Client: The target is an ImmA/IrrE family metallo-endopeptidase from Bacillota.

Target sequence: MDIKDILFGFLFEIAKEYKLDVNLEEPGSPIPTCVVPEDRNIFLNYTDVGERKQAFQFAHELGHYLNGDQERCDCDSAILDIKIEYYADRTATKLILKGLSKNSIYFSNLYDLMEICAIPFNMVDCVNELITNQYPSLIASFN

Starting nanobody: QVQLQESGGGLVQPGGSLRLSCAASGTSFNPNAMGWYRQAPGKERELVASITMGGTTNYAESVEGRFTISRDNVKNTLYLQMNSLKPEDTAMYYCRDFVDLSWGQGTQVTVSS

Predicted starting complex, target first:
């Protein structure tokens, strides 16, 4: 299995533990990727989403749920809050690195890890902190 | 690695109260979503209560109104206040970090007359 499939399976088991229903939308569905925490539903719409980005997108919605954020399915009703999105990405990044560690997936450098896992560039300090403090073996040159 | 250590279990009569503690170590001060599970003999481990990073709580129907999950981010400690205990609450209780996926060793709660 490639990295995308391994990470997706990892995230799916986490969602299952939390009794979240994960709904993979059919191509072209009008339902956006989002989480409805009160119904314990995650919707994943991968229309026009490259395979490389799919695991992180899933982790981002799990991040909203684990952070206690409100429903994010309606852009018109949501106030864009840079801090809420940042913390969702931060939790998503923690989950991705845990998934890599549990599955013994290693990289030669931090930037290749971030590119392949589609971790946003504004998470670079978070990734560096996690590698340094928790997952030094994920990066071969980090010793 | 995150290390979790439960305490506060014991023997108590029906209607009594206990407070479980879970001390977390080996992590930064970034709080993760956490929860309490329990496993009675011959049964599967079940989620009892959870708390998100932002403080939102959830409870299993069987304990709602009787149990309260809380945390102290300064002490890095998760709590479960258990009131109005019933024999059905007898189980090993486990602390879990939902992001790091670590478990504690468990603490036994026994409710018996």
């Amino acid at each position: 299995m490639d990295i995308k499939d391994i990470l997706f399976g990892f995230l799916f088991e986490i969602a299952k533990e939390y009794k979240l229903d994960v709904n993979l939308e059919e191509p072209g569905s009008p339902i956006p990727t989002c989480v409805v925490p009160e119904d314990r539903n995650i919707f994943l719409n991968y229309t026009d989403v490259g395979e490389r980005k799919q695991a992180f997108q899933f982790a981002h919605e799990l991040g909203h749920y684990l952070n206690g954020d409100q429903e994010r399915c309606d852009c018109d009703s949501a106030i864009l809050d840079i801090k809420i999105e940042y913390y969702a990405d931060r939790t998503a990044t923690k989950l991705i690195l845990k998934g890599l560690s549990k599955n013994s997936i290693y990289f030669s450098n931090l930037y290749d890890l971030m590119e392949i896992c589609a971790i946003p560039f504004n998470m670079v300090d978070c990734v560096n902190e996690l590698i340094t403090n928790q997952y030094p073996s994920l990066i071969a040159s980090f010793n | 690695q995150v290390q979790l250590q439960e305490s506060g279990g014991g023997l108590v009569q029906p209607g009594g109260s206990l407070r479980l503690s879970c001390a977390a170590s080996g992590t930064s001060f970034n709080p993760n979503a956490m929860g309490w599970y329990r496993q009675a003999p011959g049964k599967e481990r079940e989620l009892v209560a959870s708390i998100t990073m932002g403080g939102t709580t959830n409870y299993a129907e069987s304990v709602e109104g009787r149990f309260t999950i809380s945390r102290d981010n300064v002490k890095n400690t998760l709590y479960l206040q258990m009131n109005s205990l019933k024999p059905e609450d007898t189980a090993m209780y486990y602390c879990r970090d939902f992001v790091d996926l670590s478990w504690g060793q468990g603490t036994q709660v026994t409710v018996s007359s």

Consultant: Every structure and effect on binding discussed here is computed, not measured.

Client: Numbering each chain sequentially, what does Phe98Leu in the nanobody's CDR3 do?

Consultant: It is predicted to boost binding greatly and becomes the running best. Leucine keeps the backbone hydrogen bond and packing with target Tyr18, but gives up phenylalanine's contact with target Leu66. The contacts alone don't explain the gain; perhaps a nonaromatic side chain fits here with less strain.

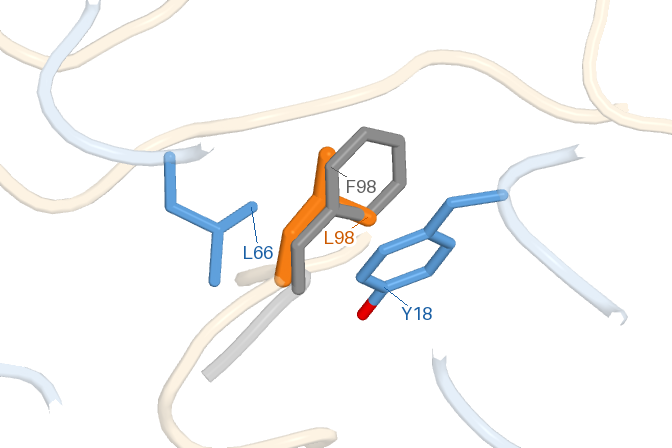
Phe98Leu is shown with the old side chain in gray, the new one in orange, and target Tyr18 and Leu66 in blue. Dashes in these pictures mark polar contacts in a single prediction; only those that persist from model to model count as bonds in the text.

Client: What about Phe29Trp in CDR1 with Val99Ile in CDR3?

Consultant: That candidate scores below the running best. Neither side chain at 29 makes a lasting target contact. Ile99 keeps valine's packing against target Thr91 and Lys94 but trades Leu95 for Leu66, and binder Asn32 loses its hydrogen bond to target Lys94. Either mutation could be responsible.

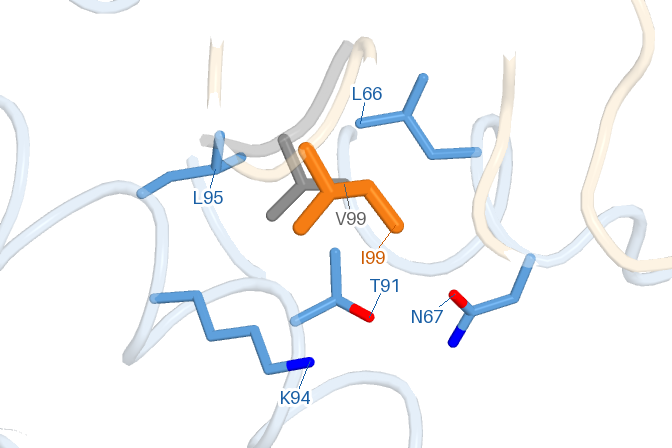
Val99Ile is shown with target Leu66, Asn67, Thr91, Lys94 and Leu95.

Client: And Thr56Asn in CDR2?

Consultant: Predicted binding is about the same, so threonine stays. Both residues only graze target Gly68, which suggests that this exchange of small polar side chains is too peripheral to matter.

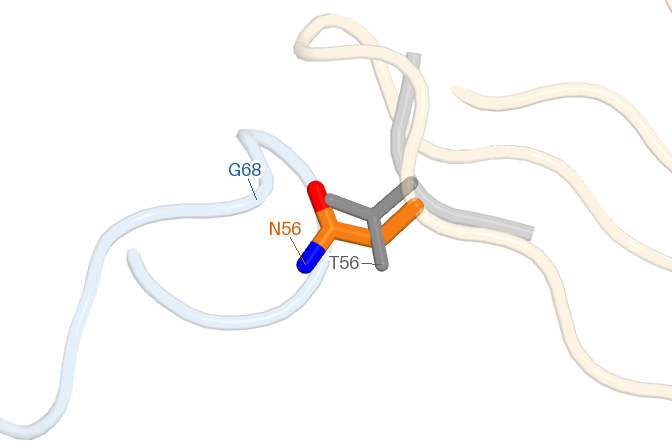
Thr56Asn appears beside target Gly68.

Client: How does Asp100Lys in CDR3 fare?

Consultant: It is predicted to destabilize the complex severely. Asp100 makes a salt bridge and a backbone hydrogen bond with target Lys98, plus a hydrogen bond to target Tyr135. The mutant cannot be placed reliably on the target, so its contacts are unknown, but replacing an attractive charge pair with two positive charges is a plausible cause.

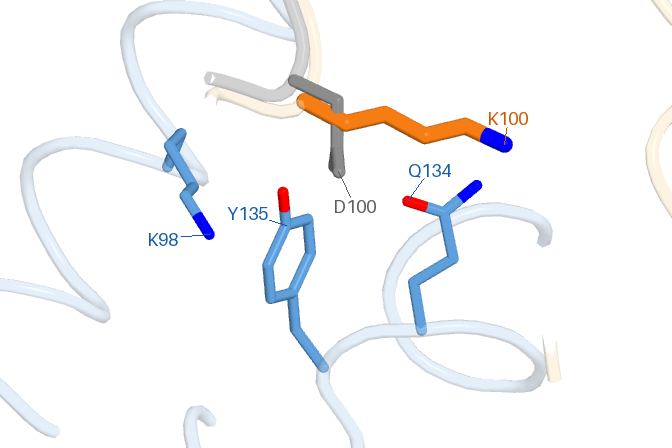
Asp100Lys is drawn with target Lys98, Gln134 and Tyr135.

Client: What happens with Pro31Glu in CDR1?

Consultant: This mutation is predicted to stabilize the complex, and it joins Leu98 in the running best. Proline has no consistent contact, whereas glutamate lies against target Tyr87 and forms salt bridges with target Arg90 and Lys94. An acidic side chain appears to suit this basic stretch of helix.

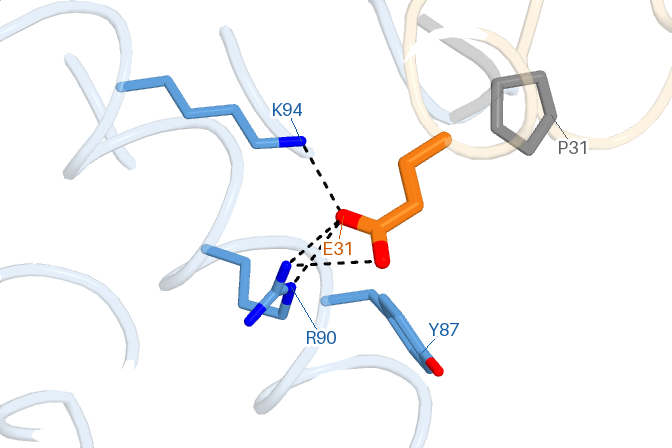
Pro31Glu is shown with target Tyr87, Arg90 and Lys94.

Client: Suppose CDR3 takes Asp100Pro and Leu101Phe together?

Consultant: The pair scores far below the running best. Beforehand, Asp100 hydrogen-bonds to target Gln134 and, through its backbone, to target Lys98, while Leu101 rests against target Phe10, Ile14 and Lys98. Afterward, no trustworthy binding arrangement emerges. Proline removes the charge and the backbone amide hydrogen, and phenylalanine adds bulk, but their effects can't be separated.

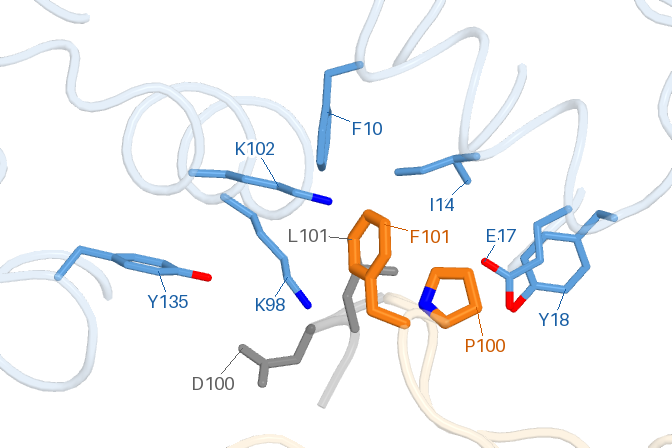
Asp100Pro and Leu101Phe appear with target residues including Phe10, Ile14 and Lys98.

Client: What does Ser28Asp do in CDR1?

Consultant: It scores level with the running best and isn't kept. Serine just brushes target Lys94, while aspartate forms salt bridges with both it and Arg90. Binder Asp100 also gains a salt bridge to target Lys98, but binder Met53 loses its backbone hydrogen bond with target Leu66. These changes may cancel, or binder Glu31 may already satisfy the basic patch.

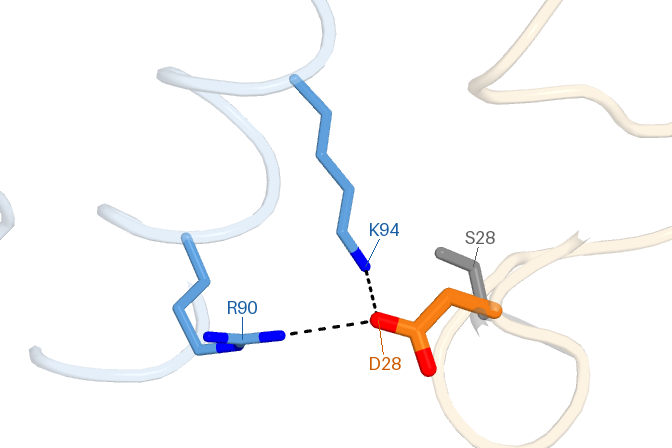
Ser28Asp is drawn with target Arg90 and Lys94.

Client: How about Thr52Asn in CDR2 with Leu101Phe in CDR3?

Consultant: Together they are predicted to diminish binding sharply. Thr52 lies against target Leu66, Asn67 and Gly68; asparagine contacts Tyr65 and Leu66 instead, hydrogen-bonding to the Tyr65 backbone. Phe101 trades target Phe10 for Leu95. Binder Thr57 and Asn58 gain contacts, but Glu31 and Asn32 lose their links to target Lys94. That suggests a shifted interface, with neither mutation isolated as the cause.

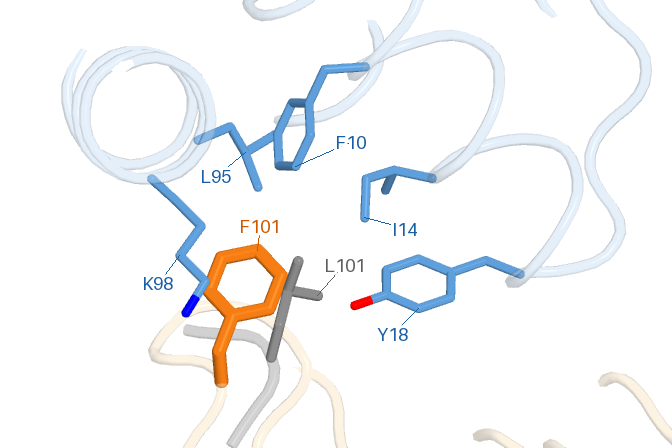
Leu101Phe is shown with target Phe10, Ile14, Tyr18, Leu95 and Lys98.

Client: And Ala33Tyr in CDR1?

Consultant: This candidate scores far below the running best. Tyrosine touches target Leu66 as alanine does, but binder Thr52 and Met53 lose their contacts with that leucine, and binder Asn58 loses a hydrogen bond to target Arg40. New hydrogen bonds to target Asn133 and Tyr135 don't compensate. The large ring probably crowds CDR2 out of position.

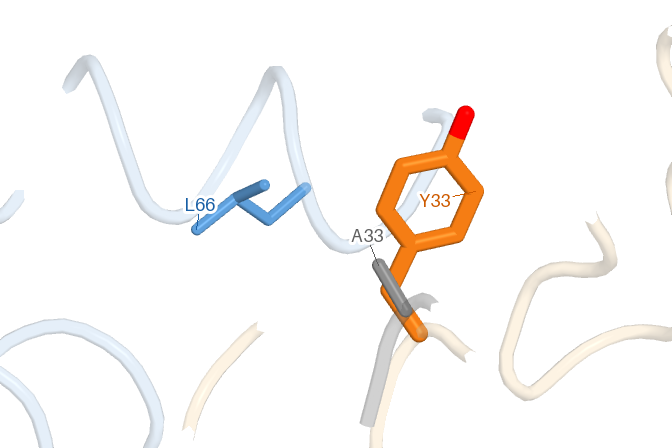
Ala33Tyr appears beside target Leu66.

Client: What comes of Asn32His in CDR1 with Gly54Ala in CDR2?

Consultant: They are predicted to boost binding, and both enter the running best. His32 keeps the hydrogen bond to target Lys94 and adds packing against it. Ala54 keeps the backbone-to-backbone hydrogen bond with target Asn67 and adds contact with Gly68. Although binder Glu31 no longer touches target Tyr87, extra packing around preserved bonds may explain the gain. Neither mutation can be credited alone.

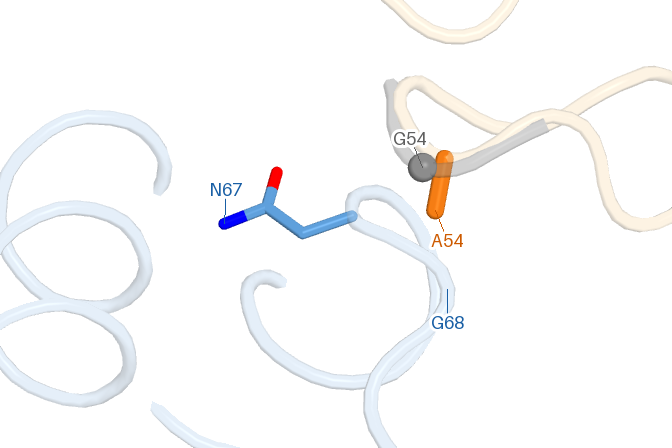
Gly54Ala is drawn with target Asn67 and Gly68.

Client: What about Asp100Glu in CDR3?

Consultant: Predicted binding hardly moves, so aspartate stays. Glutamate makes the same salt bridge and backbone hydrogen bond with target Lys98, and the same hydrogen bond to target Gln134. The site seems to tolerate extra length when the negative charge remains.

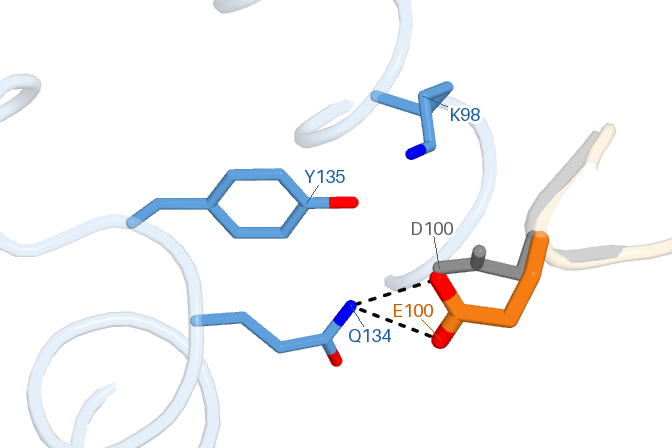
Asp100Glu is shown with target Lys98, Gln134 and Tyr135.

Client: How do Ala33Met in CDR1 and Met53Glu in CDR2 fare?

Consultant: They are predicted to destabilize the complex greatly. Met33 reaches target Tyr65 as well as Leu66. Glu53, however, loses methionine's packing against target Asn67 and Tyr87 and its backbone bond with Leu66. Binder Thr52 also leaves target Leu66, and binder Ala54 loses its bond to target Asn67. Bulk at 33, charge at 53, or both may dislodge CDR2.

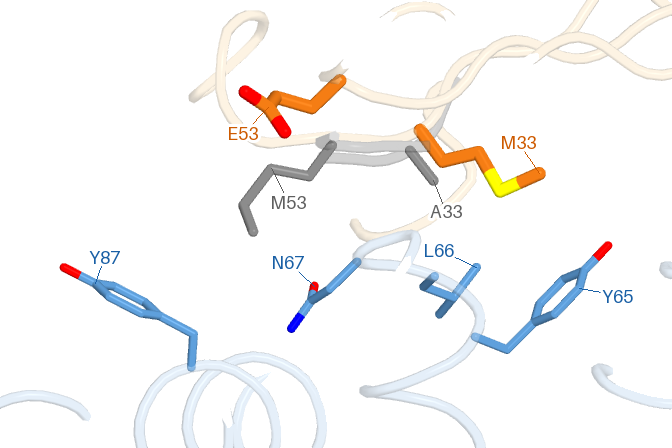
Ala33Met and Met53Glu appear with target Tyr65, Leu66, Asn67 and Tyr87.

Client: And Tyr59Phe in CDR2?

Consultant: It scores about even with the running best and isn't carried forward. Neither ring is in sustained contact with the target, so the missing hydroxyl presumably costs the interface little.

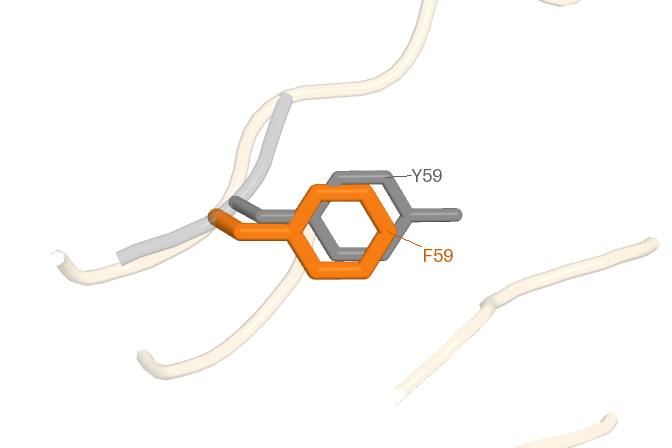
Tyr59Phe is shown with no target residue near enough to draw.

Client: What does Leu98Met do in CDR3?

Consultant: The complex is predicted to be about as stable, and leucine stays. Methionine retains the backbone hydrogen bond and packing with target Tyr18 and also reaches target Leu66. The original phenylalanine touches Leu66 too, so side-chain shape seems to matter more than that contact.

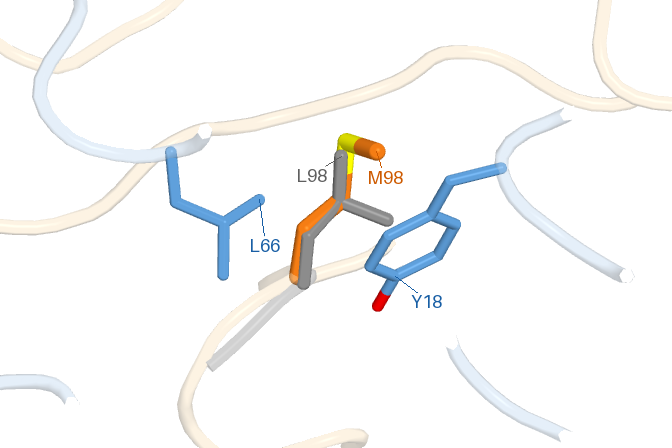
Leu98Met is drawn with target Tyr18 and Leu66.

Client: What if the same loop takes Leu98Ile and Asp100Phe?

Consultant: That combination is predicted to diminish binding heavily. Ile98 still touches target Tyr18 but loses the backbone hydrogen bond. Phe100 keeps its backbone bond to target Lys98 and lies against Lys94, Leu130 and Gln134, but forfeits the salt bridge and the Gln134 hydrogen bond. Added packing apparently can't replace those polar links, though each mutation's share is unknown.

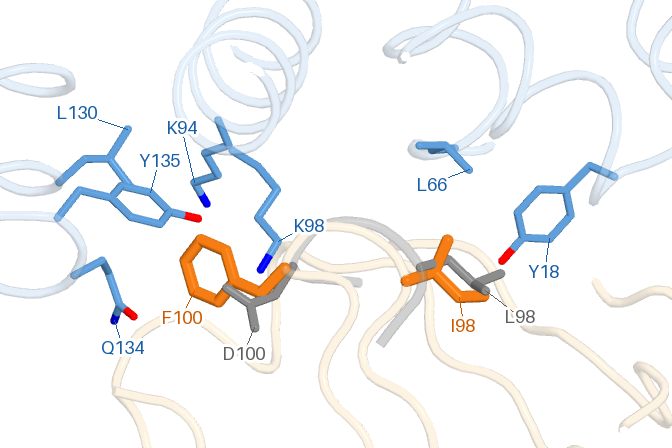
Leu98Ile and Asp100Phe appear with target residues including Tyr18, Lys94, Lys98, Leu130 and Gln134.

Client: And Leu98Phe with Leu101Trp, also in CDR3?

Consultant: The candidate scores far below the running best. Phe98 touches target Tyr18 without the backbone hydrogen bond, and binder His32 loses its packing against target Lys94. Trp101 keeps leucine's partners and adds target Glu13, Glu17 and Lys102, so a wider footprint is no guarantee. Since Phe98 reverses an earlier large gain, tryptophan can't be singled out.

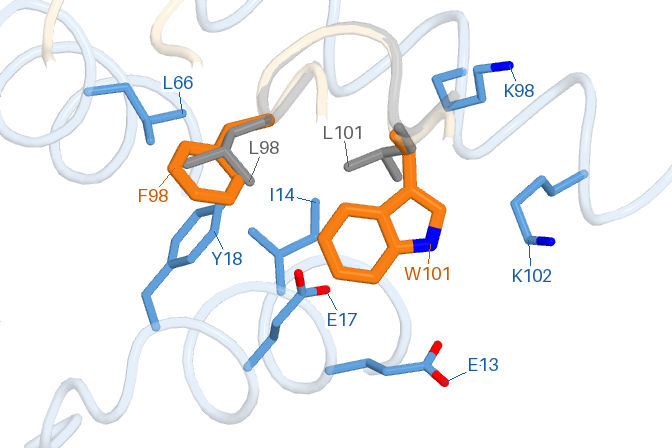
Leu98Phe and Leu101Trp are shown with target residues including Glu13, Ile14, Glu17, Tyr18 and Lys102.

Client: How about Ala54His in CDR2?

Consultant: Predicted binding is essentially unchanged, so alanine remains. Histidine preserves the backbone bond with target Asn67 and leans against that residue instead of Gly68. A main-chain interaction can plausibly survive quite different side chains.

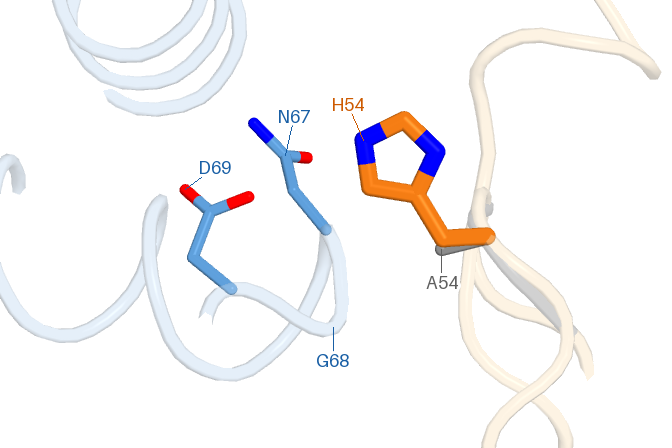
Ala54His is drawn with target Asn67, Gly68 and Asp69.

Client: What happens with Glu31Trp and His32Glu in CDR1?

Consultant: They are predicted to diminish binding. Trp31 finds no stable contact, giving up the salt bridges to target Arg90 and Lys94. Glu32 forms a salt bridge with Lys94 in place of histidine's hydrogen bond and packing, and binder Met53 loses contact with target Tyr87. An acid at 32 may be an incomplete substitute for one at 31, though the two effects are entangled.

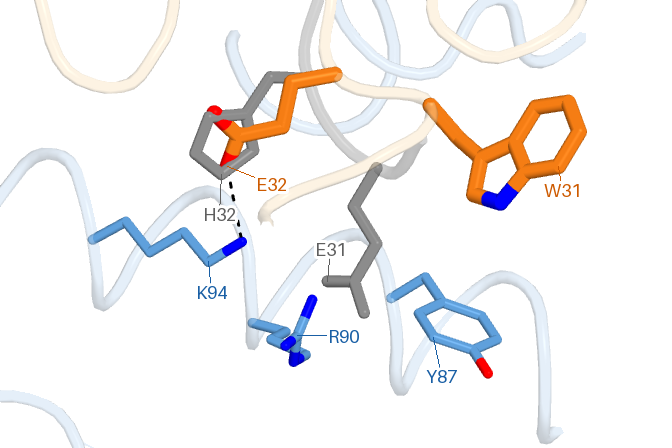
Glu31Trp and His32Glu appear with target Tyr87, Arg90 and Lys94.

Client: Which design is best overall?

Consultant: The one carrying Pro31Glu, Asn32His, Gly54Ala and Phe98Leu, which scores far above the start and has a confidently predicted interface.

Final sequence: QVQLQESGGGLVQPGGSLRLSCAASGTSFNEHAMGWYRQAPGKERELVASITMAGTTNYAESVEGRFTISRDNVKNTLYLQMNSLKPEDTAMYYCRDLVDLSWGQGTQVTVSS

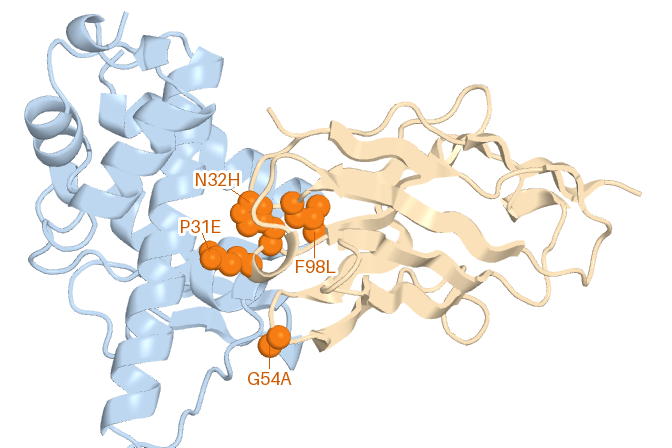
The whole complex shows the target in pale blue and the binder in pale orange, with side chains that differ from the start as orange spheres.

Client: So what does this target want from a binder?

Consultant: The predictions favor acids facing its basic helical surface: glutamate at binder position 31 for target Arg90 and Lys94, and aspartate or glutamate at 100 for target Lys98. Another acid at 28 adds no clear benefit. They also favor leucine or methionine at binder position 98, with its backbone bonded to target Tyr18.

Around target Leu66 to Gly68, they favor a small binder Ala33, packing from Thr52 and Met53, and intact backbone bonds from 53 and 54, where alanine or histidine serves. Binder His32, against target Lys94, is supported only jointly with Ala54.

The best design also keeps binder Val99 against target Thr91 and Lys94, and binder Leu101 against target Phe10, Ile14 and Lys98. Binder Tyr37 and Arg96 engage target Glu17, though no candidate varies them.

The predictions argue against lysine at binder position 100, tyrosine at 33 and phenylalanine at 98. On the weaker evidence of paired mutations, they also discourage aromatics at 101, glutamate at 53, and giving up the acid at 31 or 100 for a nonpolar side chain.